Let me begin with the target, a BrnT family toxin; the sequence shown may be only one domain of it. BrnT toxins are known as the ribonuclease halves of bacterial toxin-antitoxin pairs.

Target, BrnT family toxin: MELEWDETKRQWTLENRQLDFADVAFIDRASLVSEQDTRQDYGEVRFSSFAYLRGRLINFCWTPRAGGMRIFSMRKANDRERKKYQTR

The binder is a nanobody, a single antibody domain that reaches its target mainly through three loops, CDR1, CDR2 and CDR3.

Starting nanobody: DVQLVESGGGLVQPGGSLRLSCAASESISRVPYMAWYRQGPGEQRELVAVIASDGRTNYADSVKGRFTISRDNAKNMVYLLMSNLRPEDTAVYYCNREVWGPWGQGTQVTVSS

Predicted structure:
């Protein structure tokens, strides 16, 4: 599986959030929950997903690509999202 | 846990048409998307088409205008209508609800004169 991203966004997220887009490869796939991201008209179908990464629930936004996926953003889940995830 | 079975492949001439089917063992109405992938001889698997749960679609540039993905939630079916087929469309076609797999057996499409 191949991962793609904007390198400037990846470096910003790593520096400011201590999350690396490349670590999507290491999520707990059994924990993955996805929904379509309709917050904007992106010109393509995009998804927002929650999954555990090394014991922490994270969110990432992405779209399918030929060899895998392109990552647009990555962040830690907030308290409300963790509670919602746990009761899903 | 969901089993996906691809069918409908075959041998066709250039310019021909085929409709591929993907039968799901469970309801697909709540999955966030279904997708078709293909893998040509000696090539990596590539995305062909995506259909989201709300019906919005996305296509690889190489198939836009020729292929149409659709779904029938009542029958738990996803389809890929392929038109104006070219030799480069020759591949094993797979349907999937996740990028990570697991992958089924696929269905072979061969476009040859």
């Amino acid at each position: 599986m191949e991962l793609e991203w904007d390198e400037t966004k990846r470096q910003w997220t790593l520096e400011n959030r201590q999350l690396d887009f490349a670590d999507v490869a290491f999520i707990d796939r059994a924990s993955l929950v996805s929904e379509q991201d309709t917050r904007q008209d992106y010109g393509e179908v995009r998804f927002s997903s929650f999954a555990y990464l090394r014991g922490r629930l994270i969110n990432f936004c992405w779209t399918p690509r030929a060899g895998g996926m392109r990552i647009f953003s990555m962040r830690k889940a907030n308290d409300r999202e963790r509670k919602k995830y746990q009761t899903r | 846990d969901v089993q996906l079975v691809e069918s409908g492949g075959g041998l066709v001439q250039p310019g021909g048409s085929l409709r591929l089917s993907c039968a799901a063992s469970e309801s697909i109405s709540r999955v966030p998307y279904m997708a078709w992938y293909r893998q040509g001889p000696g090539e990596q698997r590539e995305l062909v088409a995506v259909i989201a749960s709300d019906g919005r679609t996305n296509y690889a540039d190489s198939v836009k205008g020729r292929f149409t993905i659709s779904r029938d939630n009542a029958k738990n079916m996803v389809y890929l209508l392929m038109s104006n087929l070219r030799p480069e469309d020759t591949a094993v076609y797979y349907c999937n609800r996740e990028v990570w797999g697991p992958w089924g057996q696929g269905t072979q499409v061969t476009v040859s004169s």

Residues are numbered straight along each chain, not by an antibody scheme. Nothing here was tested at the bench: the structures and the effects on binding are all a model's predictions.

In the modelled starting pose, CDR1 placed Pro32 against the target's Ser34 and Phe47, and Tyr33 against Phe47 and Trp62. In CDR2, Val50 lay on Pro64, and Asn58 on Glu44 and Val45. CDR3 brought Val99 to Met1, Trp62, Gly68 and Met69, while Trp100 covered Met1, Ile27, Arg29, Leu32, Phe60 and Met69. From the framework, Glu46 touched Ala66, and Leu47 met Pro64 and Arg65 and paired backbone to backbone with Ala66. This was the first template, the design that each new one had to beat.

## Design 1: Ala52Gln, Arg56Asn, Val99Pro

Two of these changes fell in CDR2. The binder's Ala52 only grazed Gln36 and Val45, and Arg56 skimmed Gln36, Thr38, Glu44 and Val45. The third was in CDR3, where Val99 sat among Met1, Trp62, Gly68 and Met69.

The design was disfavored by the calculation, and the template stayed. The model gave no placement firm enough to read new contacts from. One possible cost was the loss of Arg56's positive charge near the acidic Glu44, though three changes came together and none can be singled out.

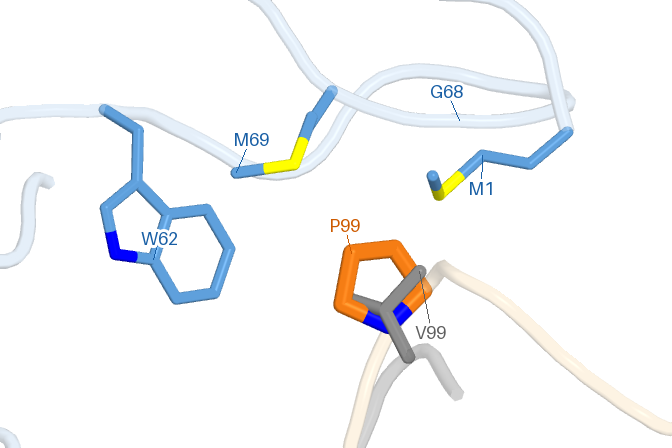
Val99Pro in CDR3, with the old side chain in gray, the new one in orange and the target's Met1, Trp62, Gly68 and Met69 in blue. Only one of the repeated predictions is pictured each time, with dashes for its possible hydrogen bonds; the text follows the consensus of the predictions, so the two can differ.

## Design 2: Pro32Asp, Ala52Ser, Arg56Thr

In the template, Pro32 of CDR1 rested on the target's Ser34 and Phe47. Ala52 and Arg56 were still the light CDR2 contacts just described.

This design scored below the template, which was kept. Its new contacts could not be read with confidence. Aspartate would have set a charge where proline had lain against the ring of Phe47, which may have hurt, but the other two changes could have contributed.

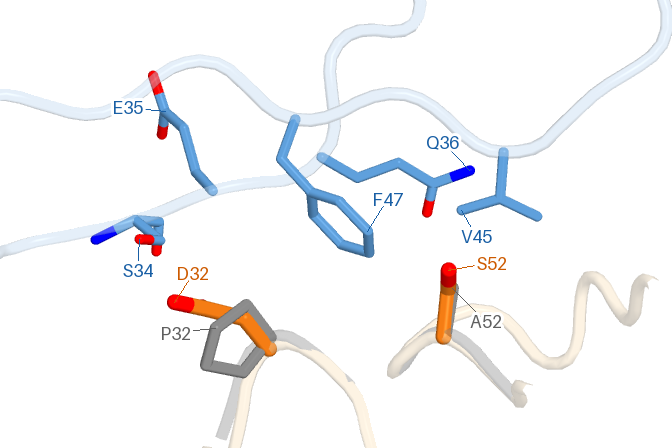
Pro32Asp and Ala52Ser laid onto the earlier design's pose, near the target's Ser34, Glu35, Gln36, Val45 and Phe47.

## Design 3: Val50Ala, Asp54Ser

Both changes were in CDR2. Val50 packed against the target's Pro64, and Asp54 just brushed Gln36.

The pair was predicted to diminish binding, so the template did not change. Again the model offered no dependable pose. Alanine is smaller than valine and probably covered less of Pro64; what serine did at position 54 remains unclear.

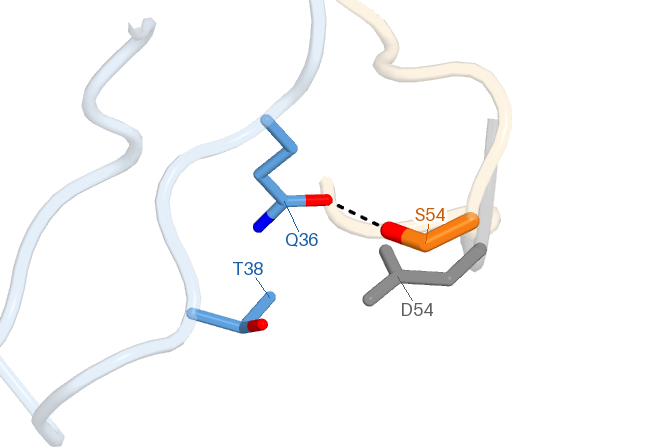
Asp54Ser in CDR2, near the target's Gln36 and Thr38.

## Design 4: Thr57Val, Val99Met, Trp100Gln

Thr57, in CDR2, barely reached the target's Val45. The two CDR3 residues did far more: Val99 lay among Met1, Trp62, Gly68 and Met69, and Trp100 spread over Met1, Ile27, Arg29, Leu32, Phe60 and Met69.

By the model, this design was less likely to bind, and the template remained. The new side chains had no trustworthy positions. Glutamine is smaller than tryptophan, polar and not aromatic, so it was probably a poor filler for that largely nonpolar patch.

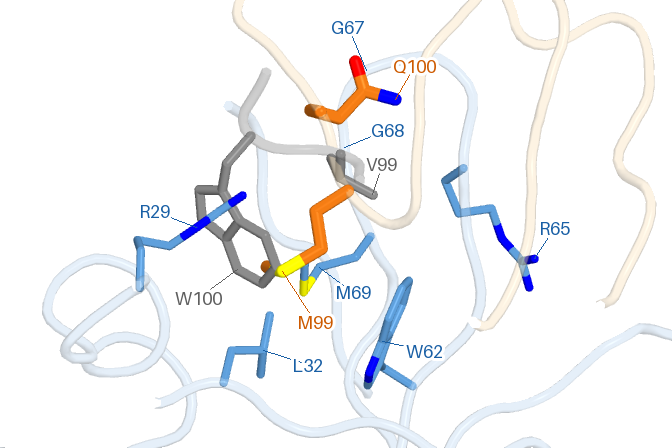
Val99Met and Trp100Gln in CDR3, near the target's Arg29, Leu32, Trp62, Arg65, Gly67, Gly68 and Met69.

## Design 5: Pro32His, Arg56Ser

Here CDR1 and CDR2 changed together. Pro32 still touched Ser34 and Phe47, and Arg56 passed lightly over Gln36, Thr38, Glu44 and Val45.

The calculation ranked the result lower, and the template was retained. No new contacts could be assigned with confidence. Serine, like asparagine and threonine before it, gave up the positive charge near Glu44, which may be part of the reason; histidine's share is unknown.

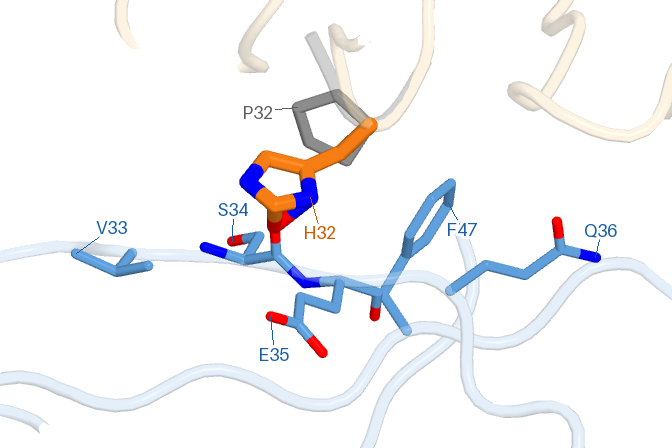
Pro32His in CDR1, near the target's Val33, Ser34, Glu35, Gln36 and Phe47.

## Design 6: Asp54Asn, Asn58Tyr, Trp100Ile

Asp54 had only a glancing touch on Gln36. Asn58, also in CDR2, packed on Glu44 and Val45, and Trp100 held its broad CDR3 patch from Met1 to Met69.

The three changes together were predicted to weaken binding, and the template carried on. The predicted pose was too uncertain to interpret. Isoleucine is nonpolar but much smaller than tryptophan, so it likely left part of the patch uncovered.

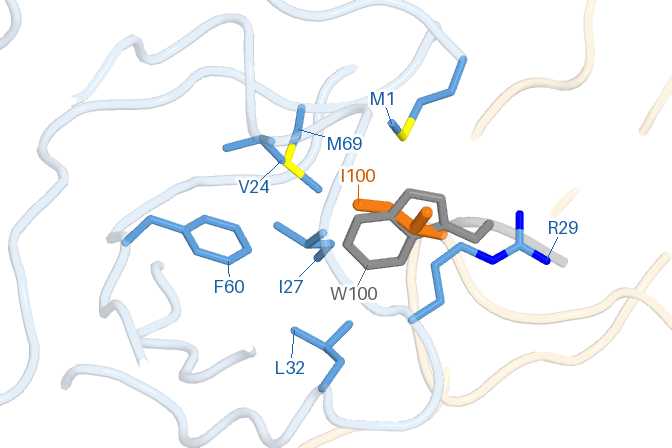
Trp100Ile in CDR3, near the target's Met1, Val24, Ile27, Arg29, Leu32, Phe60 and Met69.

## Design 7: Val50Ala, Arg56Gly

This design returned to Val50, the residue on Pro64, and to Arg56, with its light touches on Gln36, Thr38, Glu44 and Val45.

It too scored below the template, which went forward unchanged. The model could not place the new loop reliably. Both changes removed side-chain bulk, and that loss of contact is a plausible cause, with no way to divide it between them.

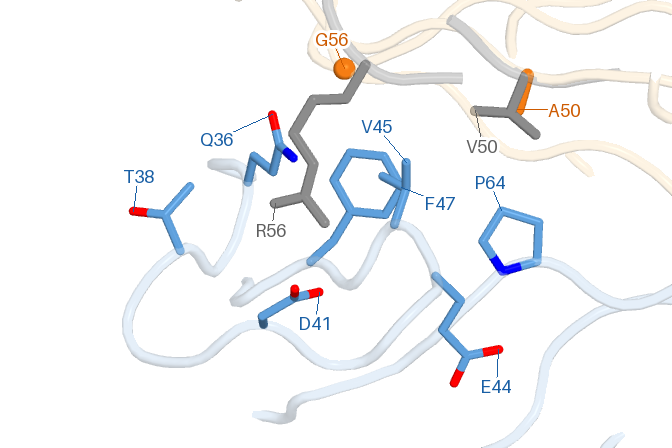
Val50Ala and Arg56Gly in CDR2, near the target's Gln36, Thr38, Asp41, Glu44, Val45, Phe47 and Pro64.

## Design 8: Asp54Leu, Arg56Tyr

Two charged CDR2 residues became uncharged. Asp54 had brushed Gln36, while Arg56 had skimmed the strip from Gln36 to Val45.

Binding was predicted to weaken, and the template held. No pose was firm enough to show what leucine and tyrosine touched. Tyrosine has bulk but no positive charge, so the missing attraction to the target's acidic residues may again have counted.

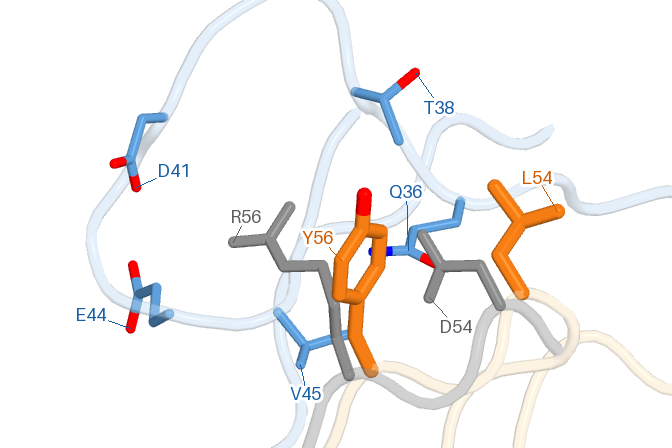
Asp54Leu and Arg56Tyr in CDR2, near the target's Gln36, Thr38, Asp41, Glu44 and Val45.

## Design 9: Tyr33Phe, Arg56Lys

Tyr33 of CDR1 packed on the target's Phe47 and Trp62. Arg56 had its usual faint contacts with Gln36, Thr38, Glu44 and Val45.

This design was favored by the calculation and became the new template, carrying both changes forward. Phe33 kept Phe47 and Trp62 and added Pro64. Lys56 formed a salt bridge with Asp41 and packed on Val45. Retaining a positive charge at 56 probably helped, but the two changes were not separated.

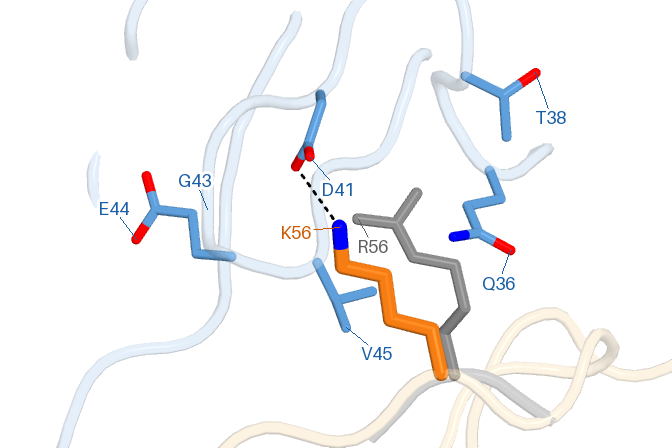
Arg56Lys in CDR2, near the target's Gln36, Thr38, Asp41, Gly43, Glu44 and Val45.

## Design 10: Val31Ala, Asn58Asp, Glu98Asp

Val31 of CDR1 had no steady contact with the target. Asn58 packed on Glu44 and Val45, and its side chain hydrogen-bonded to the backbone of Val45. In CDR3, Glu98 made a salt bridge with Arg29.

The model put this design about level with the template, which was kept. Asp58 now sat near Glu44, acid beside acid, and Asp98 lost its hold on Arg29. Pro32 gained a contact with Glu35, while Phe33 lost Pro64. On paper these contacts look poorer, so they do not explain the tie.

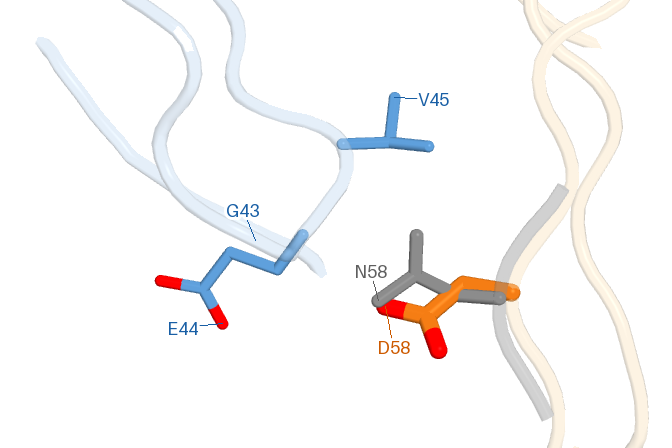
Asn58Asp in CDR2, near the target's Gly43, Glu44 and Val45.

## Design 11: Ser53Ile, Val99Arg

Ser53, in CDR2, just grazed Gln36. In the current template Val99 packed on Pro64 and Gly68.

The pair was disfavored by the calculation, leaving the template in place. Its contacts could not be resolved. Arginine is long and charged where a compact nonpolar valine had fitted, a likely source of trouble, although isoleucine may have added to it.

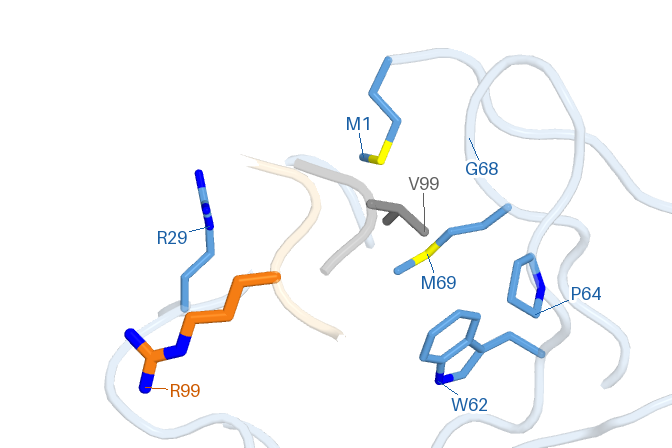
Val99Arg laid onto the earlier design's pose, near the target's Met1, Arg29, Trp62, Pro64, Gly68 and Met69.

## Design 12: Ala52Gln, Trp100Tyr

By now Ala52 packed on the target's Val45. Trp100 covered Met1, Ile27, Arg29, Leu32 and Met69.

This design scored far below the template, which stayed. The model gave no confident account of the new contacts. Tyrosine keeps an aromatic ring but is smaller than tryptophan and adds a polar hydroxyl, so it may have filled the patch less well; glutamine's part cannot be excluded.

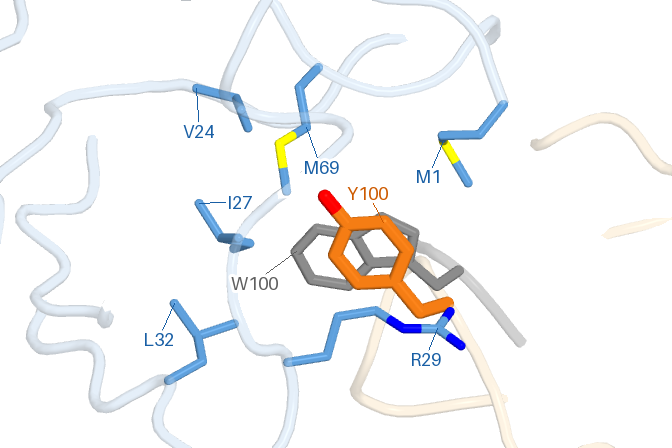
Trp100Tyr in CDR3, near the target's Met1, Val24, Ile27, Arg29, Leu32 and Met69.

## Design 13: Pro32Leu, Asp54Tyr

Pro32 was still packed on Ser34 and Phe47. Asp54 now had a hydrogen bond with Gln36.

The two changes were predicted to diminish binding by a large margin, so the template was not replaced. Where the new side chains went is uncertain. Tyrosine is much larger than aspartate and may have crowded that part of CDR2. Leucine is nonpolar, as proline is, so lost greasiness would not account for its share.

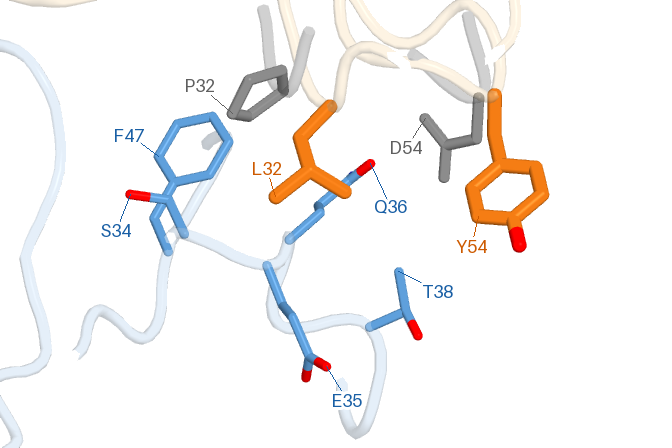
Pro32Leu and Asp54Tyr, near the target's Ser34, Glu35, Gln36, Thr38 and Phe47.

## Design 14: Ala52Arg, Trp100Phe

Ala52 packed on Val45, and Trp100 lay across Met1, Ile27, Arg29, Leu32 and Met69.

By the model, this design was much less likely to bind, and the template continued. Its pose was not dependable. Phenylalanine is aromatic and nonpolar but still smaller than tryptophan, which suggests that size matters at position 100. The arginine at 52 keeps that inference from being firm.

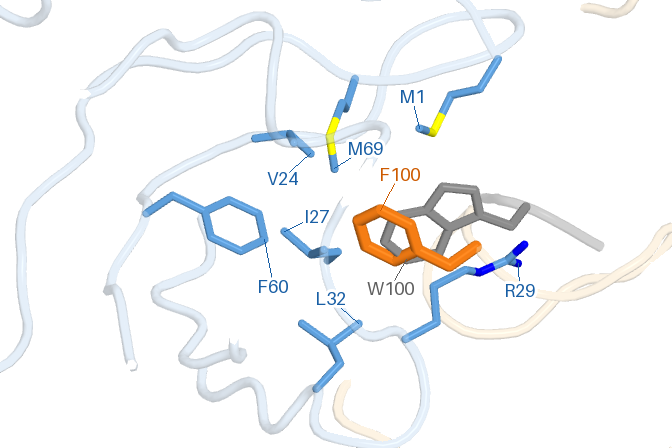
Trp100Phe in CDR3, near the target's Met1, Val24, Ile27, Arg29, Leu32, Phe60 and Met69.

## Design 15: Phe33Glu, Thr57Ile

Phe33 touched Phe47, Trp62 and Pro64, an almost wholly nonpolar setting. Thr57 barely met Val45.

Binding was predicted to weaken greatly, and the template was unchanged. No reliable new contacts emerged. A negative charge set among two aromatic rings and a proline is the likelier problem, though isoleucine came along with it.

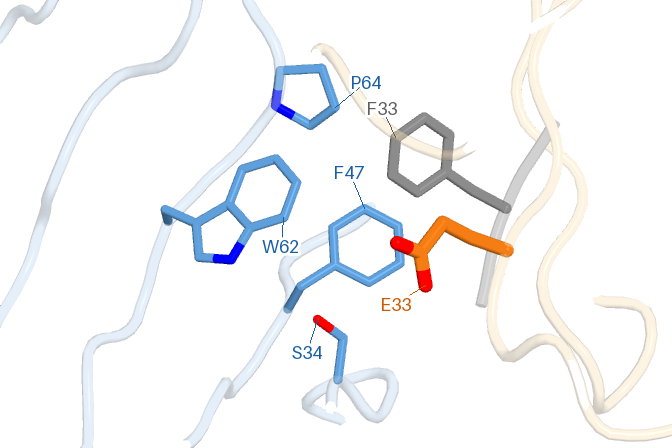
Phe33Glu in CDR1, near the target's Ser34, Phe47, Trp62 and Pro64.

## Design 16: Val50Phe, Asp54Thr

Val50 packed on Pro64, and Asp54 hydrogen-bonded with Gln36.

The calculation saw almost no difference, so the template stayed. Phe50 reached Val45 and Phe47 as well as Pro64. Thr54 kept the hydrogen bond with Gln36 and packed on it too, and Leu47 gained Ala66. Against that, Lys56 lost its salt bridge with Asp41, and Asn58 lost its packing on Glu44. Those losses may have offset the larger ring's gains.

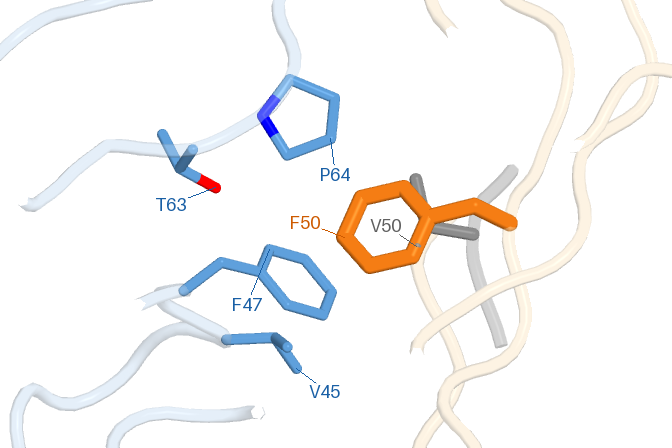
Val50Phe in CDR2, near the target's Val45, Phe47, Thr63 and Pro64.

## Design 17: Asp54Thr, Asn58Asp, Glu98Asp

Asp54 had its hydrogen bond with Gln36. Asn58 packed on Glu44 and Val45 and bonded to the backbone of Val45, and Glu98 paired with Arg29.

This combination scored below the template, which remained. Thr54 again bonded with Gln36 and packed on it, and Asp98 kept the salt bridge. Asp58, however, lay close to Glu44, and repulsion between like charges may have cost something. That cannot be the whole story, since Asp58 had the same neighbor in the tied design 10.

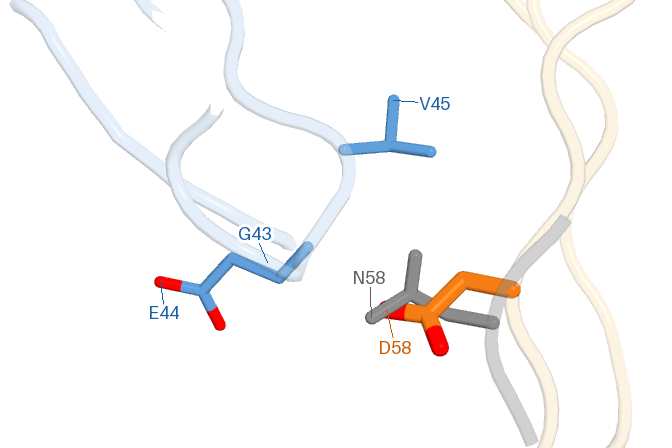
Asn58Asp in CDR2, near the target's Gly43, Glu44 and Val45.

## Design 18: Ala52His, Asp54Thr, Asn58Asp

All three changes were in CDR2. Ala52 packed on Val45, Asp54 hydrogen-bonded with Gln36, and Asn58 held Glu44 and Val45.

The trio was predicted to boost binding strongly and became the new template. The whole pose shifted. His52 packed on Glu44, Val45 and Pro64, and its side chain hydrogen-bonded to the backbone of Val45 and Pro64. Thr54 packed on Gly43 and Glu44 and bonded to the backbone of Gly43. Asp58 now bonded to the backbone of Ala66.

Elsewhere, Pro32 exchanged Ser34 for Val45, Phe33 lost Trp62, and Leu47 moved from Pro64 to Gly67, adding a backbone pairing there. The new polar contacts probably explain much of the gain. Still, the changes acted together and in a new pose, so none earns the credit alone.

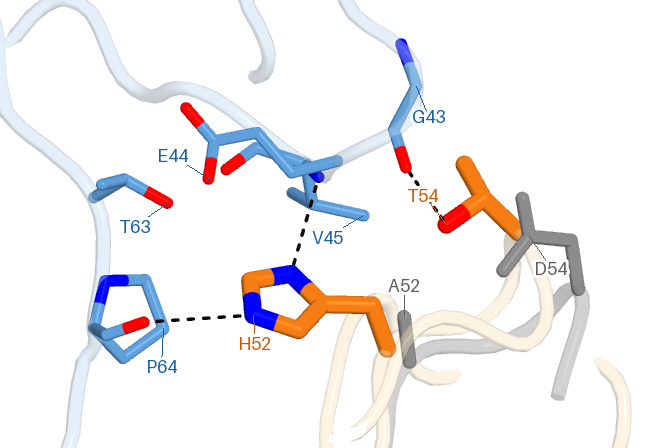
Ala52His and Asp54Thr in the new pose, with the old binder laid onto it, near the target's Gly43, Glu44, Val45, Thr63 and Pro64.

## Where the designs ended

That was the final comparison, and design 18 was the overall best, scoring far above the starting nanobody. It carries Tyr33Phe, Ala52His, Asp54Thr, Arg56Lys and Asn58Asp. The model was only moderately confident in its interface.

Final nanobody: DVQLVESGGGLVQPGGSLRLSCAASESISRVPFMAWYRQGPGEQRELVAVIHSTGKTDYADSVKGRFTISRDNAKNMVYLLMSNLRPEDTAVYYCNREVWGPWGQGTQVTVSS

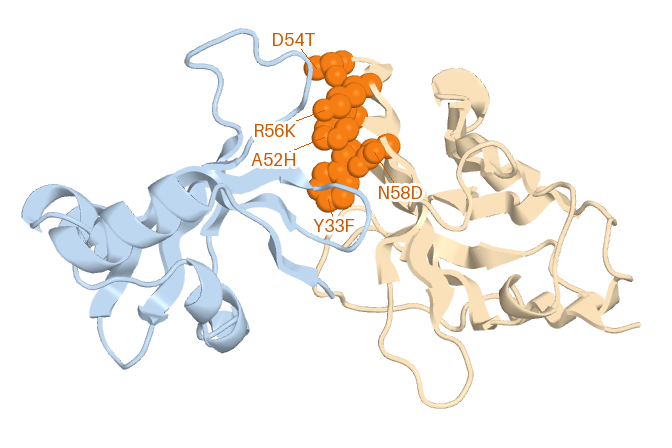
The whole final complex, with the target in pale blue, the binder in pale orange and the side chains that differ from the start as orange spheres.

## What this target wants from a binder

The predictions favor a nonpolar core flanked by a polar CDR2. At position 100, keep tryptophan, which in the final model covers Arg29, Leu32, Phe60, Trp62 and Met69. Glutamine, isoleucine, tyrosine and phenylalanine all ranked lower there, though always alongside other changes. Next to it, valine at 99 suits Met1, Trp62 and Met69; proline, methionine and arginine each appeared only in losing designs.

At 33, a nonpolar aromatic is favored against Phe47 and Pro64, and a negative charge is best avoided. Position 50 wants a nonpolar side chain on Pro64: valine served well, phenylalanine tied, and alanine was in two losing designs. Proline at 32 is the safe choice, since aspartate, histidine and leucine all came with losses.

At 56, the predictions favor a positive charge, with lysine in the better designs. It faced Asp41 at first and Glu44 in the final model. Uncharged replacements always came with losses.

Histidine at 52, threonine at 54 and aspartate at 58 are best treated as a set. Threonine and aspartate without histidine did not beat the template, but glutamate at 98 also differed in that comparison, so histidine's own effect is unproven. Large side chains at 54 are best avoided, and aspartate at 58 looks useful only when the pose turns it from Glu44 toward the backbone of Ala66.